Interviewer: The target is an RNase III domain-containing protein from Elsinoaceae: MNNADQIRQHKVTAIRAMLGQDLDEGYVWEALQMPGSGVFAVHGRRLHKGHRPLAGVGDRVAALLVAGDAYHQNVDVGTTSRLISDRCSNNRLAQVCLAHGLDKHINVNPSHVGPLGQTTTSATVEALIGAAYHSGGLDMARRVMERLGLI

The starting antibody Fv, numbered sequentially along each chain, is: VH: QVQLVQSGAEVKKPGSSVKVSCKASGGTIRDLDISWVRQAPGQGLEWMGWIDPRDGDTNYAQKFQGRVIITADESSNTAYMELNSLKSEDTAVYYCAKLNEYELRGSVGIYQGSLGIWGQGTMVTVSS VL: DIVLTQTPLSLPVSLGDQASISCRSSQSLVNNLGINLLHWYLQKPGQSPKLLIYKASNRFSGVPDRFSGSGSGTDFTLKISRVEAEDLGVYFCSQAFNMFSRTFGAGTKLELK

Designer: All structures and binding changes here are predicted by computer, not measured in the lab.

Interviewer: The first design changes heavy-chain Tyr102 to Trp and light-chain Met99 to Asn. Both original residues rest against target Phe40, and the tyrosine also meets Ala41. What happens?

Designer: It scores below the starting design, with no reliable placement on the target. A larger ring may crowd this strand, or polar Asn may cover Phe40 less well than Met.

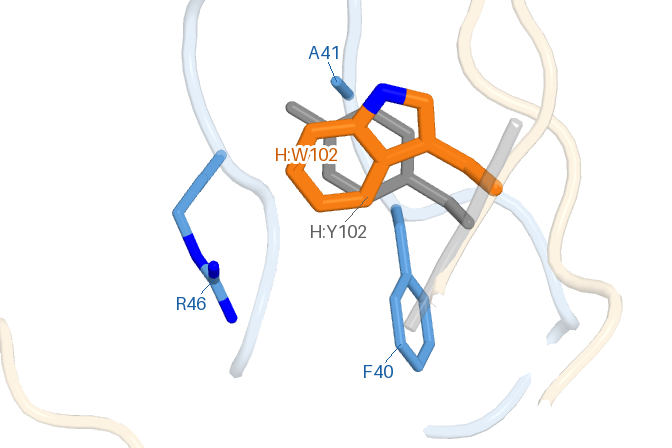
Heavy-chain Tyr102 to Trp near target Phe40, Ala41 and Arg46, with the old side chain gray, the new one orange and target residues blue. Only one of the repeated predictions is pictured each time, with dashes for its possible hydrogen bonds; only those that persist from model to model count as bonds in the text.

Interviewer: What about heavy-chain Arg54 to Glu and Ile110 to Gly? Arg54 lies against the like-charged target Arg46, while Ile110 grazes target Gly38 and Val39.

Designer: That also scores below the start, and its binding position is uncertain. Reversing the charge looks sensible, but Arg54's packing may matter, or glycine may loosen the CDR-H3 loop.

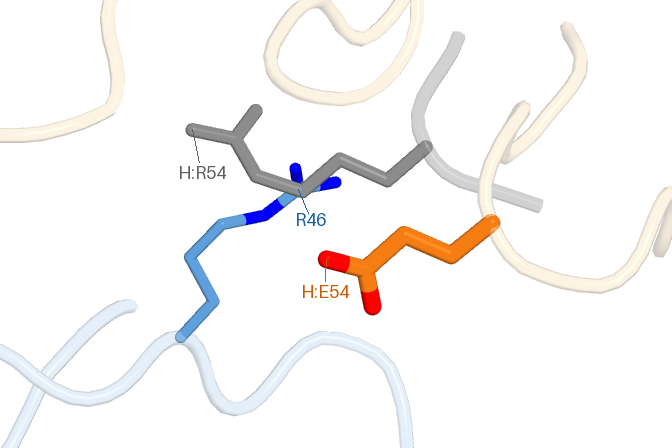
Heavy-chain Arg54 to Glu beside target Arg46.

Interviewer: Next come heavy-chain Asp33 to Tyr and Asp57 to Phe. These aspartates form salt bridges with target Arg46 and Lys49, respectively.

Designer: The pair scores below the start, without a dependable complex. Aromatic rings cannot supply the negative charge that probably suits this basic loop.

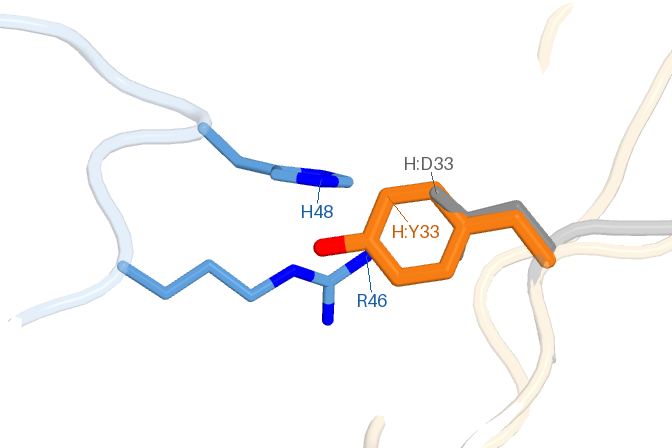
Heavy-chain Asp33 to Tyr, overlaid on the earlier pose, near target Arg46 and His48.

Interviewer: And heavy-chain Asp55 to Tyr with Ser107 to Gln? Asp55 pairs with target Lys49. Ser107 lies against target His43 and hydrogen-bonds to it, including backbone to backbone.

Designer: This design scores below the start and finds no clear orientation. Losing a salt bridge is a plausible cause, though Gln107's share is unknown.

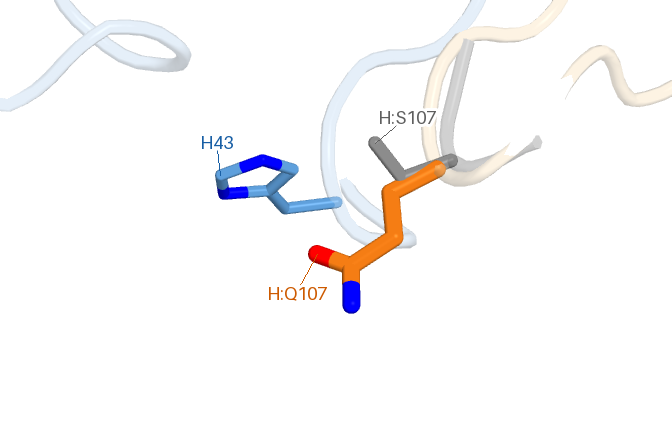
Heavy-chain Ser107 to Gln beside target His43.

Interviewer: Suppose heavy-chain Ser107, at target His43, goes to Glu, along with light-chain Phe100 to Tyr, which starts with no lasting target contact.

Designer: That scores above the start and becomes the current lead. Glu107 keeps the backbone bond and packing with His43 but loses serine's other hydrogen bond, and Tyr100 makes no lasting contact either. An acid may suit the basic surroundings, but the contacts don't explain the gain.

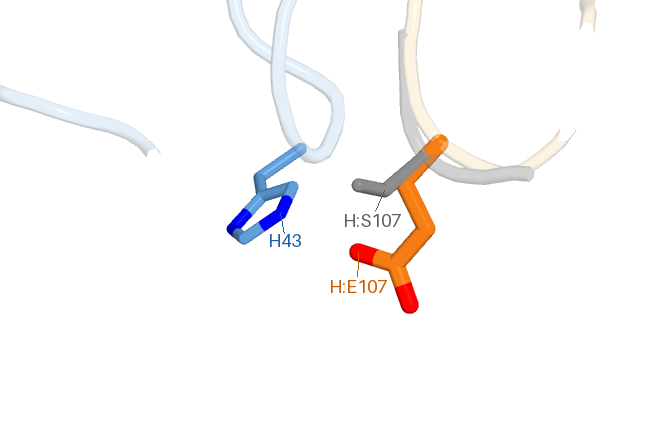
Heavy-chain Ser107 to Glu beside target His43.

Interviewer: Then we have heavy-chain Leu32 to Phe and light-chain Phe97 to Met. Leu32 has no consistent target contact, while Phe97 sits against target Pro110.

Designer: The result scores below the current lead. Phe32 stays off the target, and Met97 only brushes Pro110 and Ser111. Light-chain Met99 gains target His48, but light-chain Leu33 loses target Ala4. A flat ring probably covers proline better than a flexible chain does.

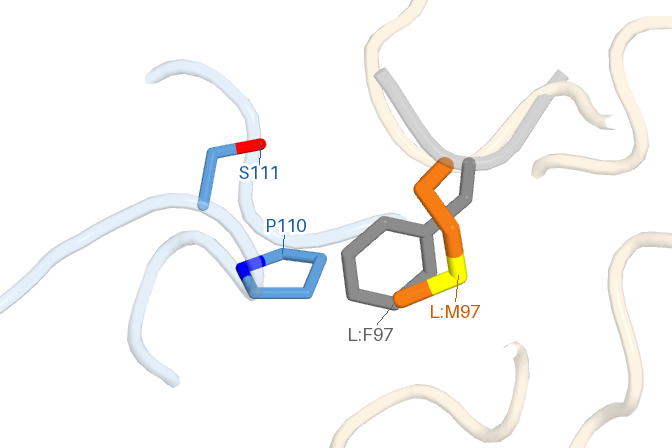
Light-chain Phe97 to Met near target Pro110 and Ser111.

Interviewer: How about heavy-chain Asp52 to Tyr and Tyr111 to Gln, plus light-chain Leu33 to Arg? On the target, Asp52 touches and hydrogen-bonds to His48, Tyr111 covers Gly38 and Phe40 with a backbone bond to Gly38, and Leu33 meets Ala4.

Designer: It scores far below the current lead, with no trustworthy arrangement. Losing the acid, losing the ring or putting charge against a nonpolar patch could each be responsible.

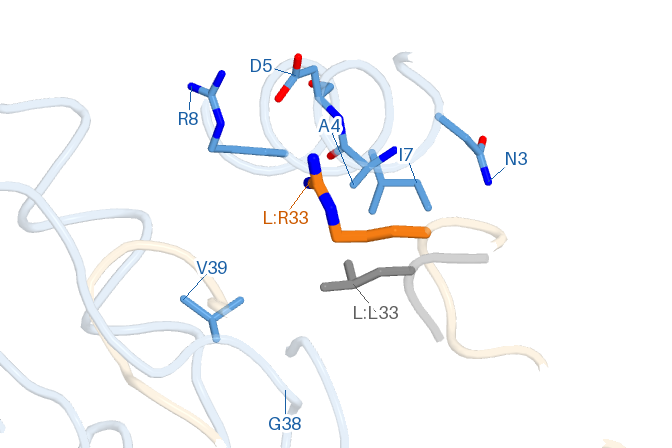
Light-chain Leu33 to Arg, overlaid on the earlier pose, near target Ala4, Ile7, Arg8 and Val39.

Interviewer: Take heavy-chain Ile110 to Val with light-chain Leu33 to Phe. Ile110 skims target Gly38 and Val39, and Leu33 touches target Ala4.

Designer: This scores about level with the current lead, which stays. Phe33 reaches target Ala4, Ile7 and Val39, while Val110 skims Ala4 and Gly38. Heavy-chain Val108 gains target Arg8, but light-chain Asn31 loses target Pro110, so gains and losses may cancel.

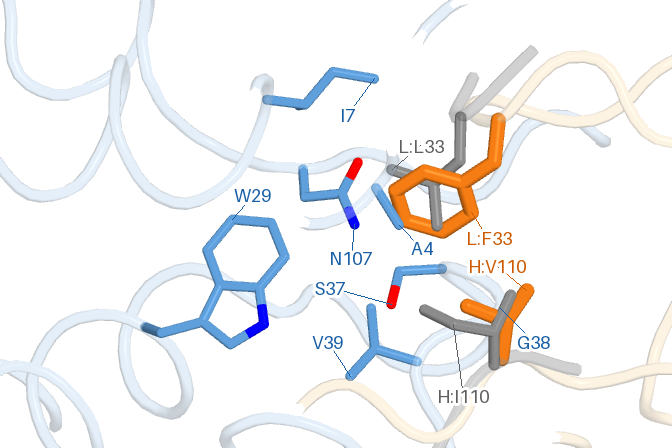
Light-chain Leu33 to Phe and heavy-chain Ile110 to Val near target Ala4, Ile7, Gly38 and Val39.

Interviewer: What of heavy-chain Tyr111 to Arg and light-chain Leu33 to Ile? Again, the tyrosine covers target Gly38 and Phe40, and the leucine meets target Ala4.

Designer: Together they score far below the current lead, and the binding position is unresolved. Arginine may replace the ring poorly and be repelled by nearby basic residues, though isoleucine's branching could also interfere.

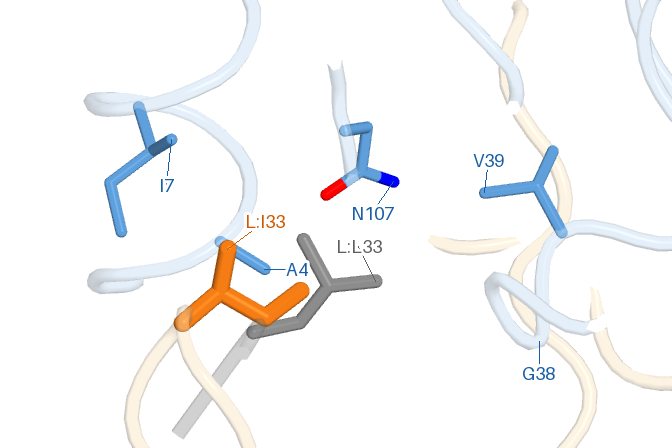
Light-chain Leu33 to Ile near target Ala4, Ile7 and Val39.

Interviewer: Now consider light-chain Asn32 to Leu and Leu33 to Thr. Asn32 hydrogen-bonds to the backbone of target Val108, and Leu33 rests on target Ala4.

Designer: That scores far below the current lead, with no convincing fit. Leucine's side chain cannot hydrogen-bond and threonine offers less nonpolar surface, so both may be mismatched.

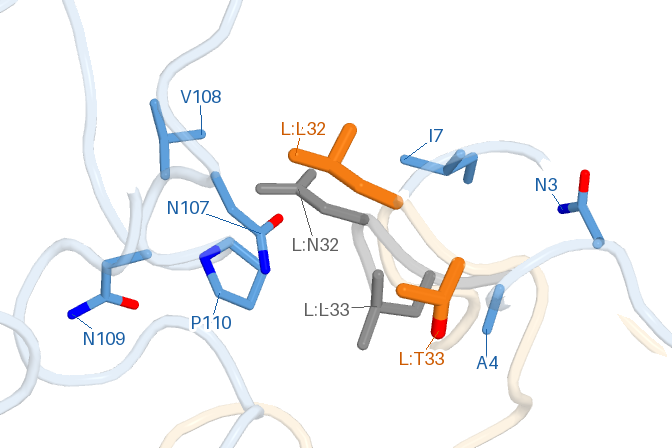
Light-chain Asn32 to Leu and Leu33 to Thr, overlaid on the earlier pose, near target Ala4, Ile7 and Val108.

Interviewer: And heavy-chain Asp33 to Pro, Glu107 to Tyr and Tyr111 to Phe? Their target partners are Arg46 for Asp33, His43 for Glu107, and Gly38 and Phe40 for Tyr111.

Designer: The combination scores far below the current lead and cannot be placed reliably. It removes acids facing a basic region, and proline may distort the backbone. The milder Phe111 substitution can't be judged separately.

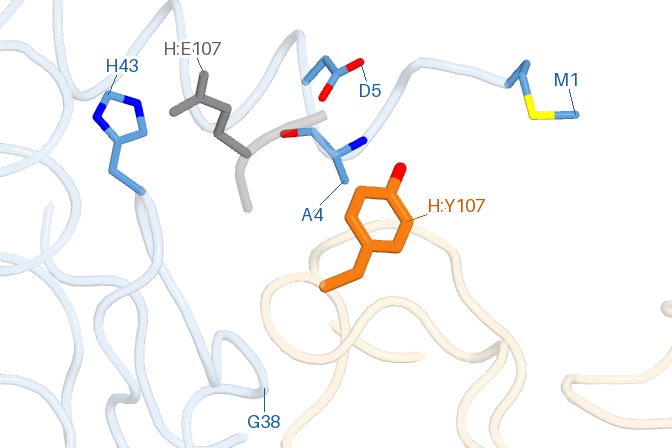
Heavy-chain Glu107 to Tyr, overlaid on the earlier pose, near target Asp5, Gly38 and His43.

Interviewer: Another design has heavy-chain Asp33 to Ala and Gly109 to Ser. Asp33 bridges to target Arg46, and Gly109 bonds backbone to backbone with target Phe40 and Ala41.

Designer: It scores far below the current lead, leaving the complex uncertain. Alanine cannot form the salt bridge, and a side chain at 109 may obstruct the close approach of the backbones.

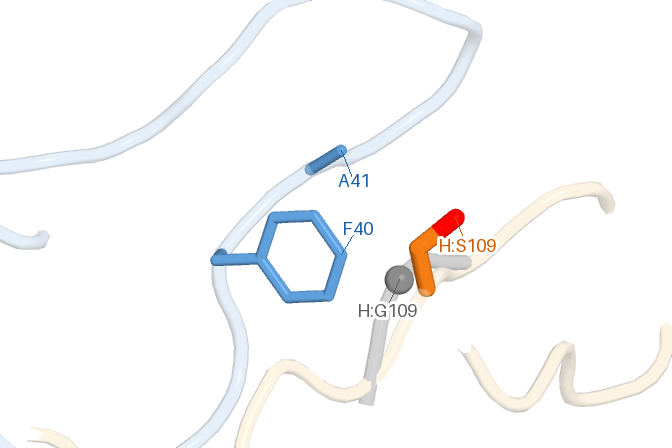
Heavy-chain Gly109 to Ser beside target Phe40 and Ala41.

Interviewer: What follows from heavy-chain Glu101 to Phe and Val108 to Ala, with light-chain Asn32 to Gln? Glu101 touches target Phe40, bonds to His48 and pairs with Arg46. Heavy-chain Val108 meets target Trp29, and Asn32 bonds to the target's Val108 backbone.

Designer: This one scores far below the current lead, with no settled orientation. Losing Glu101's charge or valine's bulk seems likelier to blame than Gln32, which keeps an amide.

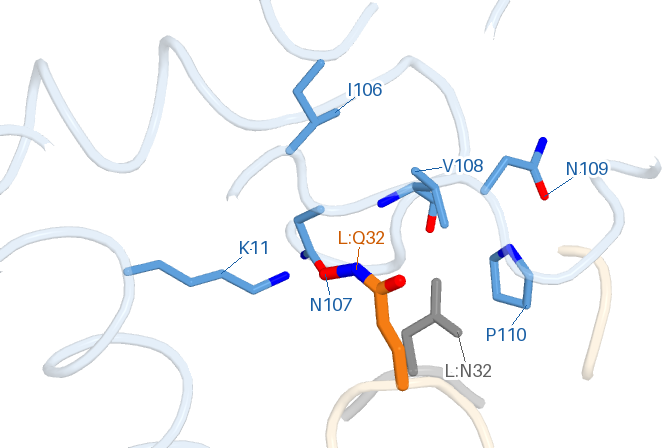
Light-chain Asn32 to Gln near target Asn107, Val108 and Pro110.

Interviewer: Consider heavy-chain Asp57 to His, Gly109 to Ala and Ile110 to Val. On the target, Asp57 pairs with Lys49, Gly109 bonds to the Phe40 and Ala41 backbone, and Ile110 brushes Gly38 and Val39.

Designer: They score far below the current lead, and no dependable complex emerges. Val110 appears in an earlier design that scores level, so the lost salt bridge or crowding at 109 is more suspect.

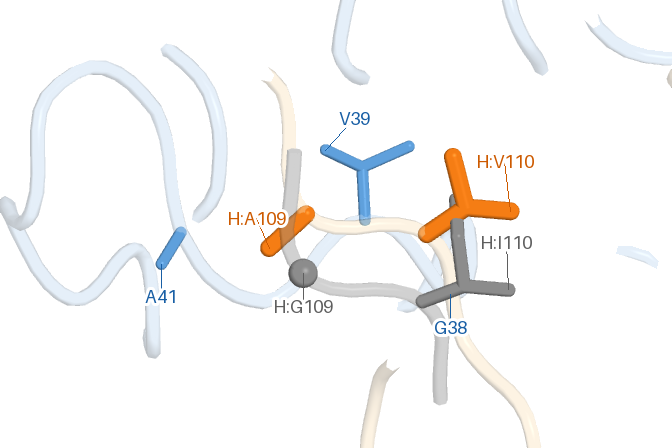
Heavy-chain Gly109 to Ala and Ile110 to Val near target Gly38, Val39 and Ala41.

Interviewer: How do light-chain Val30 to Leu, Asn32 to Gln and Leu33 to Phe fare? Val30 has no lasting contact, Asn32 bonds to target Val108, and Leu33 touches target Ala4.

Designer: They score far above the current lead, and this design takes its place. Gln32 hydrogen-bonds to target Asn107 and the backbones of Ser37 and Val108, while its own backbone bonds to Asn3. Phe33 nestles against target Ala4, Ile7, Trp29 and Val39, and Leu30 stays off the target. The longer amide and broader ring may work together, since neither earlier design containing one of them improves, but Leu30 could help indirectly.

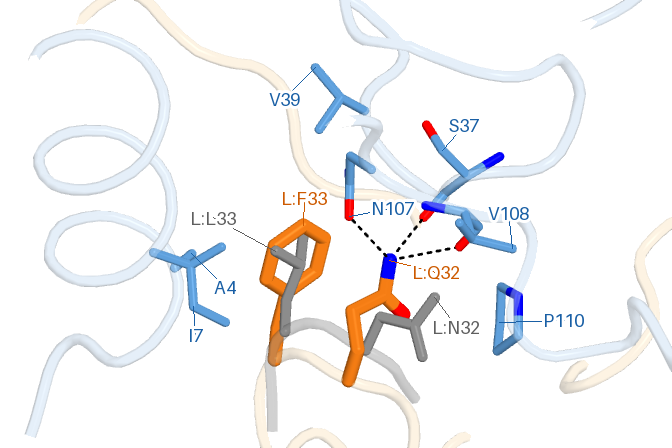
Light-chain Leu33 to Phe and Asn32 to Gln near target Ala4, Ile7, Ser37, Val39, Asn107 and Val108.

Interviewer: From there, what about light-chain Gln32 to Glu and Asn98 to His? Gln32 makes those hydrogen bonds, and Asn98 lightly touches target Ser111.

Designer: The design scores far below the current lead, and its placement is unclear. Glutamate has glutamine's shape, but its side chain cannot donate hydrogen bonds to backbone carbonyls. That may explain the drop, although His98 could contribute.

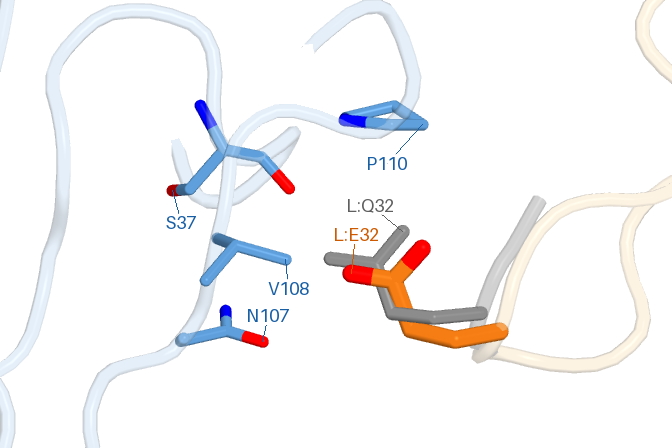
Light-chain Gln32 to Glu near target Ser37, Asn107, Val108 and Pro110.

Interviewer: And heavy-chain Arg105 to Ser with light-chain Gly34 to Phe? In the current lead, Arg105 hydrogen-bonds to target Asn2, and Gly34 just reaches target Asn3.

Designer: This scores above the current lead and replaces it. Ser105 keeps a bond to Asn2, Phe34 lies against Asn3, and light-chain Gln32 gains contact with target Pro110. The ring may add useful surface while serine does arginine's job with less bulk, but their effects aren't separated.

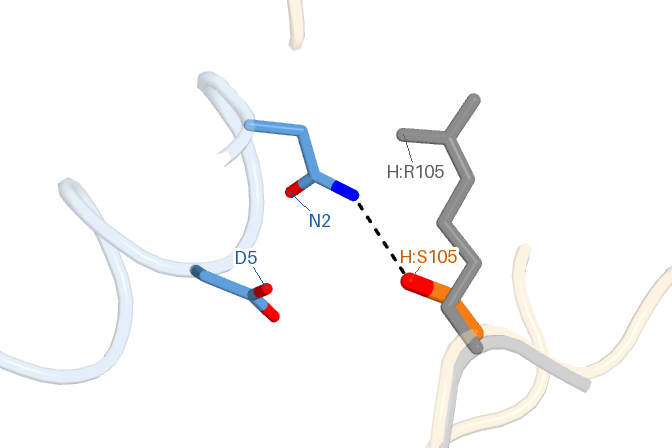
Heavy-chain Arg105 to Ser near target Asn2 and Asp5.

Interviewer: Which design is best overall?

Designer: That last one, which scores far above the start with a confidently predicted interface. It carries heavy-chain Ser105 and Glu107, and light-chain Leu30, Gln32, Phe33, Phe34 and Tyr100.

Its sequence is: VH: QVQLVQSGAEVKKPGSSVKVSCKASGGTIRDLDISWVRQAPGQGLEWMGWIDPRDGDTNYAQKFQGRVIITADESSNTAYMELNSLKSEDTAVYYCAKLNEYELSGEVGIYQGSLGIWGQGTMVTVSS VL: DIVLTQTPLSLPVSLGDQASISCRSSQSLLNQFFINLLHWYLQKPGQSPKLLIYKASNRFSGVPDRFSGSGSGTDFTLKISRVEAEDLGVYFCSQAFNMYSRTFGAGTKLELK

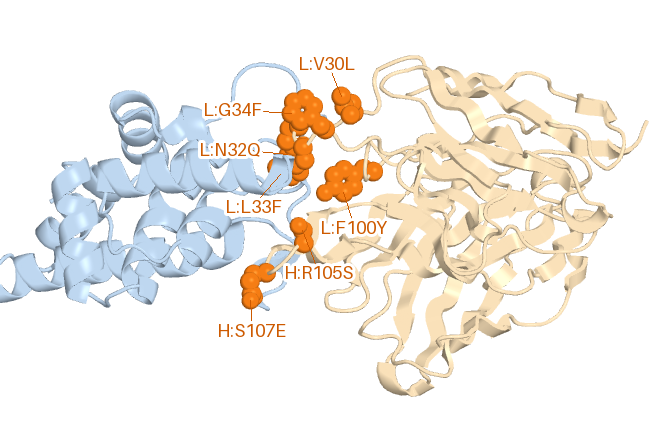
The final complex, target pale blue and binder pale orange, with side chains that differ from the start as orange spheres.

Interviewer: So what does this target want from a binder?

Designer: The predictions favor acids facing its basic loop: heavy-chain Asp33 and Glu101 at target Arg46, Asp52 at His48, and Asp55 and Asp57 at Lys49. Along target Gly38 to His43, they favor backbone pairing through heavy-chain Glu107, Gly109 and Tyr111, with the rings of Tyr102 and Tyr111 against target Phe40.

In the light chain, they favor a long, neutral amide at 32, an aromatic ring at 33 against target Ala4, Ile7, Trp29 and Val39, and rings at 34 and 97 against target Asn3 and Pro110.

They argue against removing those acids, adding a side chain at heavy-chain 109, replacing the ring at heavy-chain 111, or putting charge at light-chain 32 or 33. Since every design combines substitutions, each single-position preference remains an inference.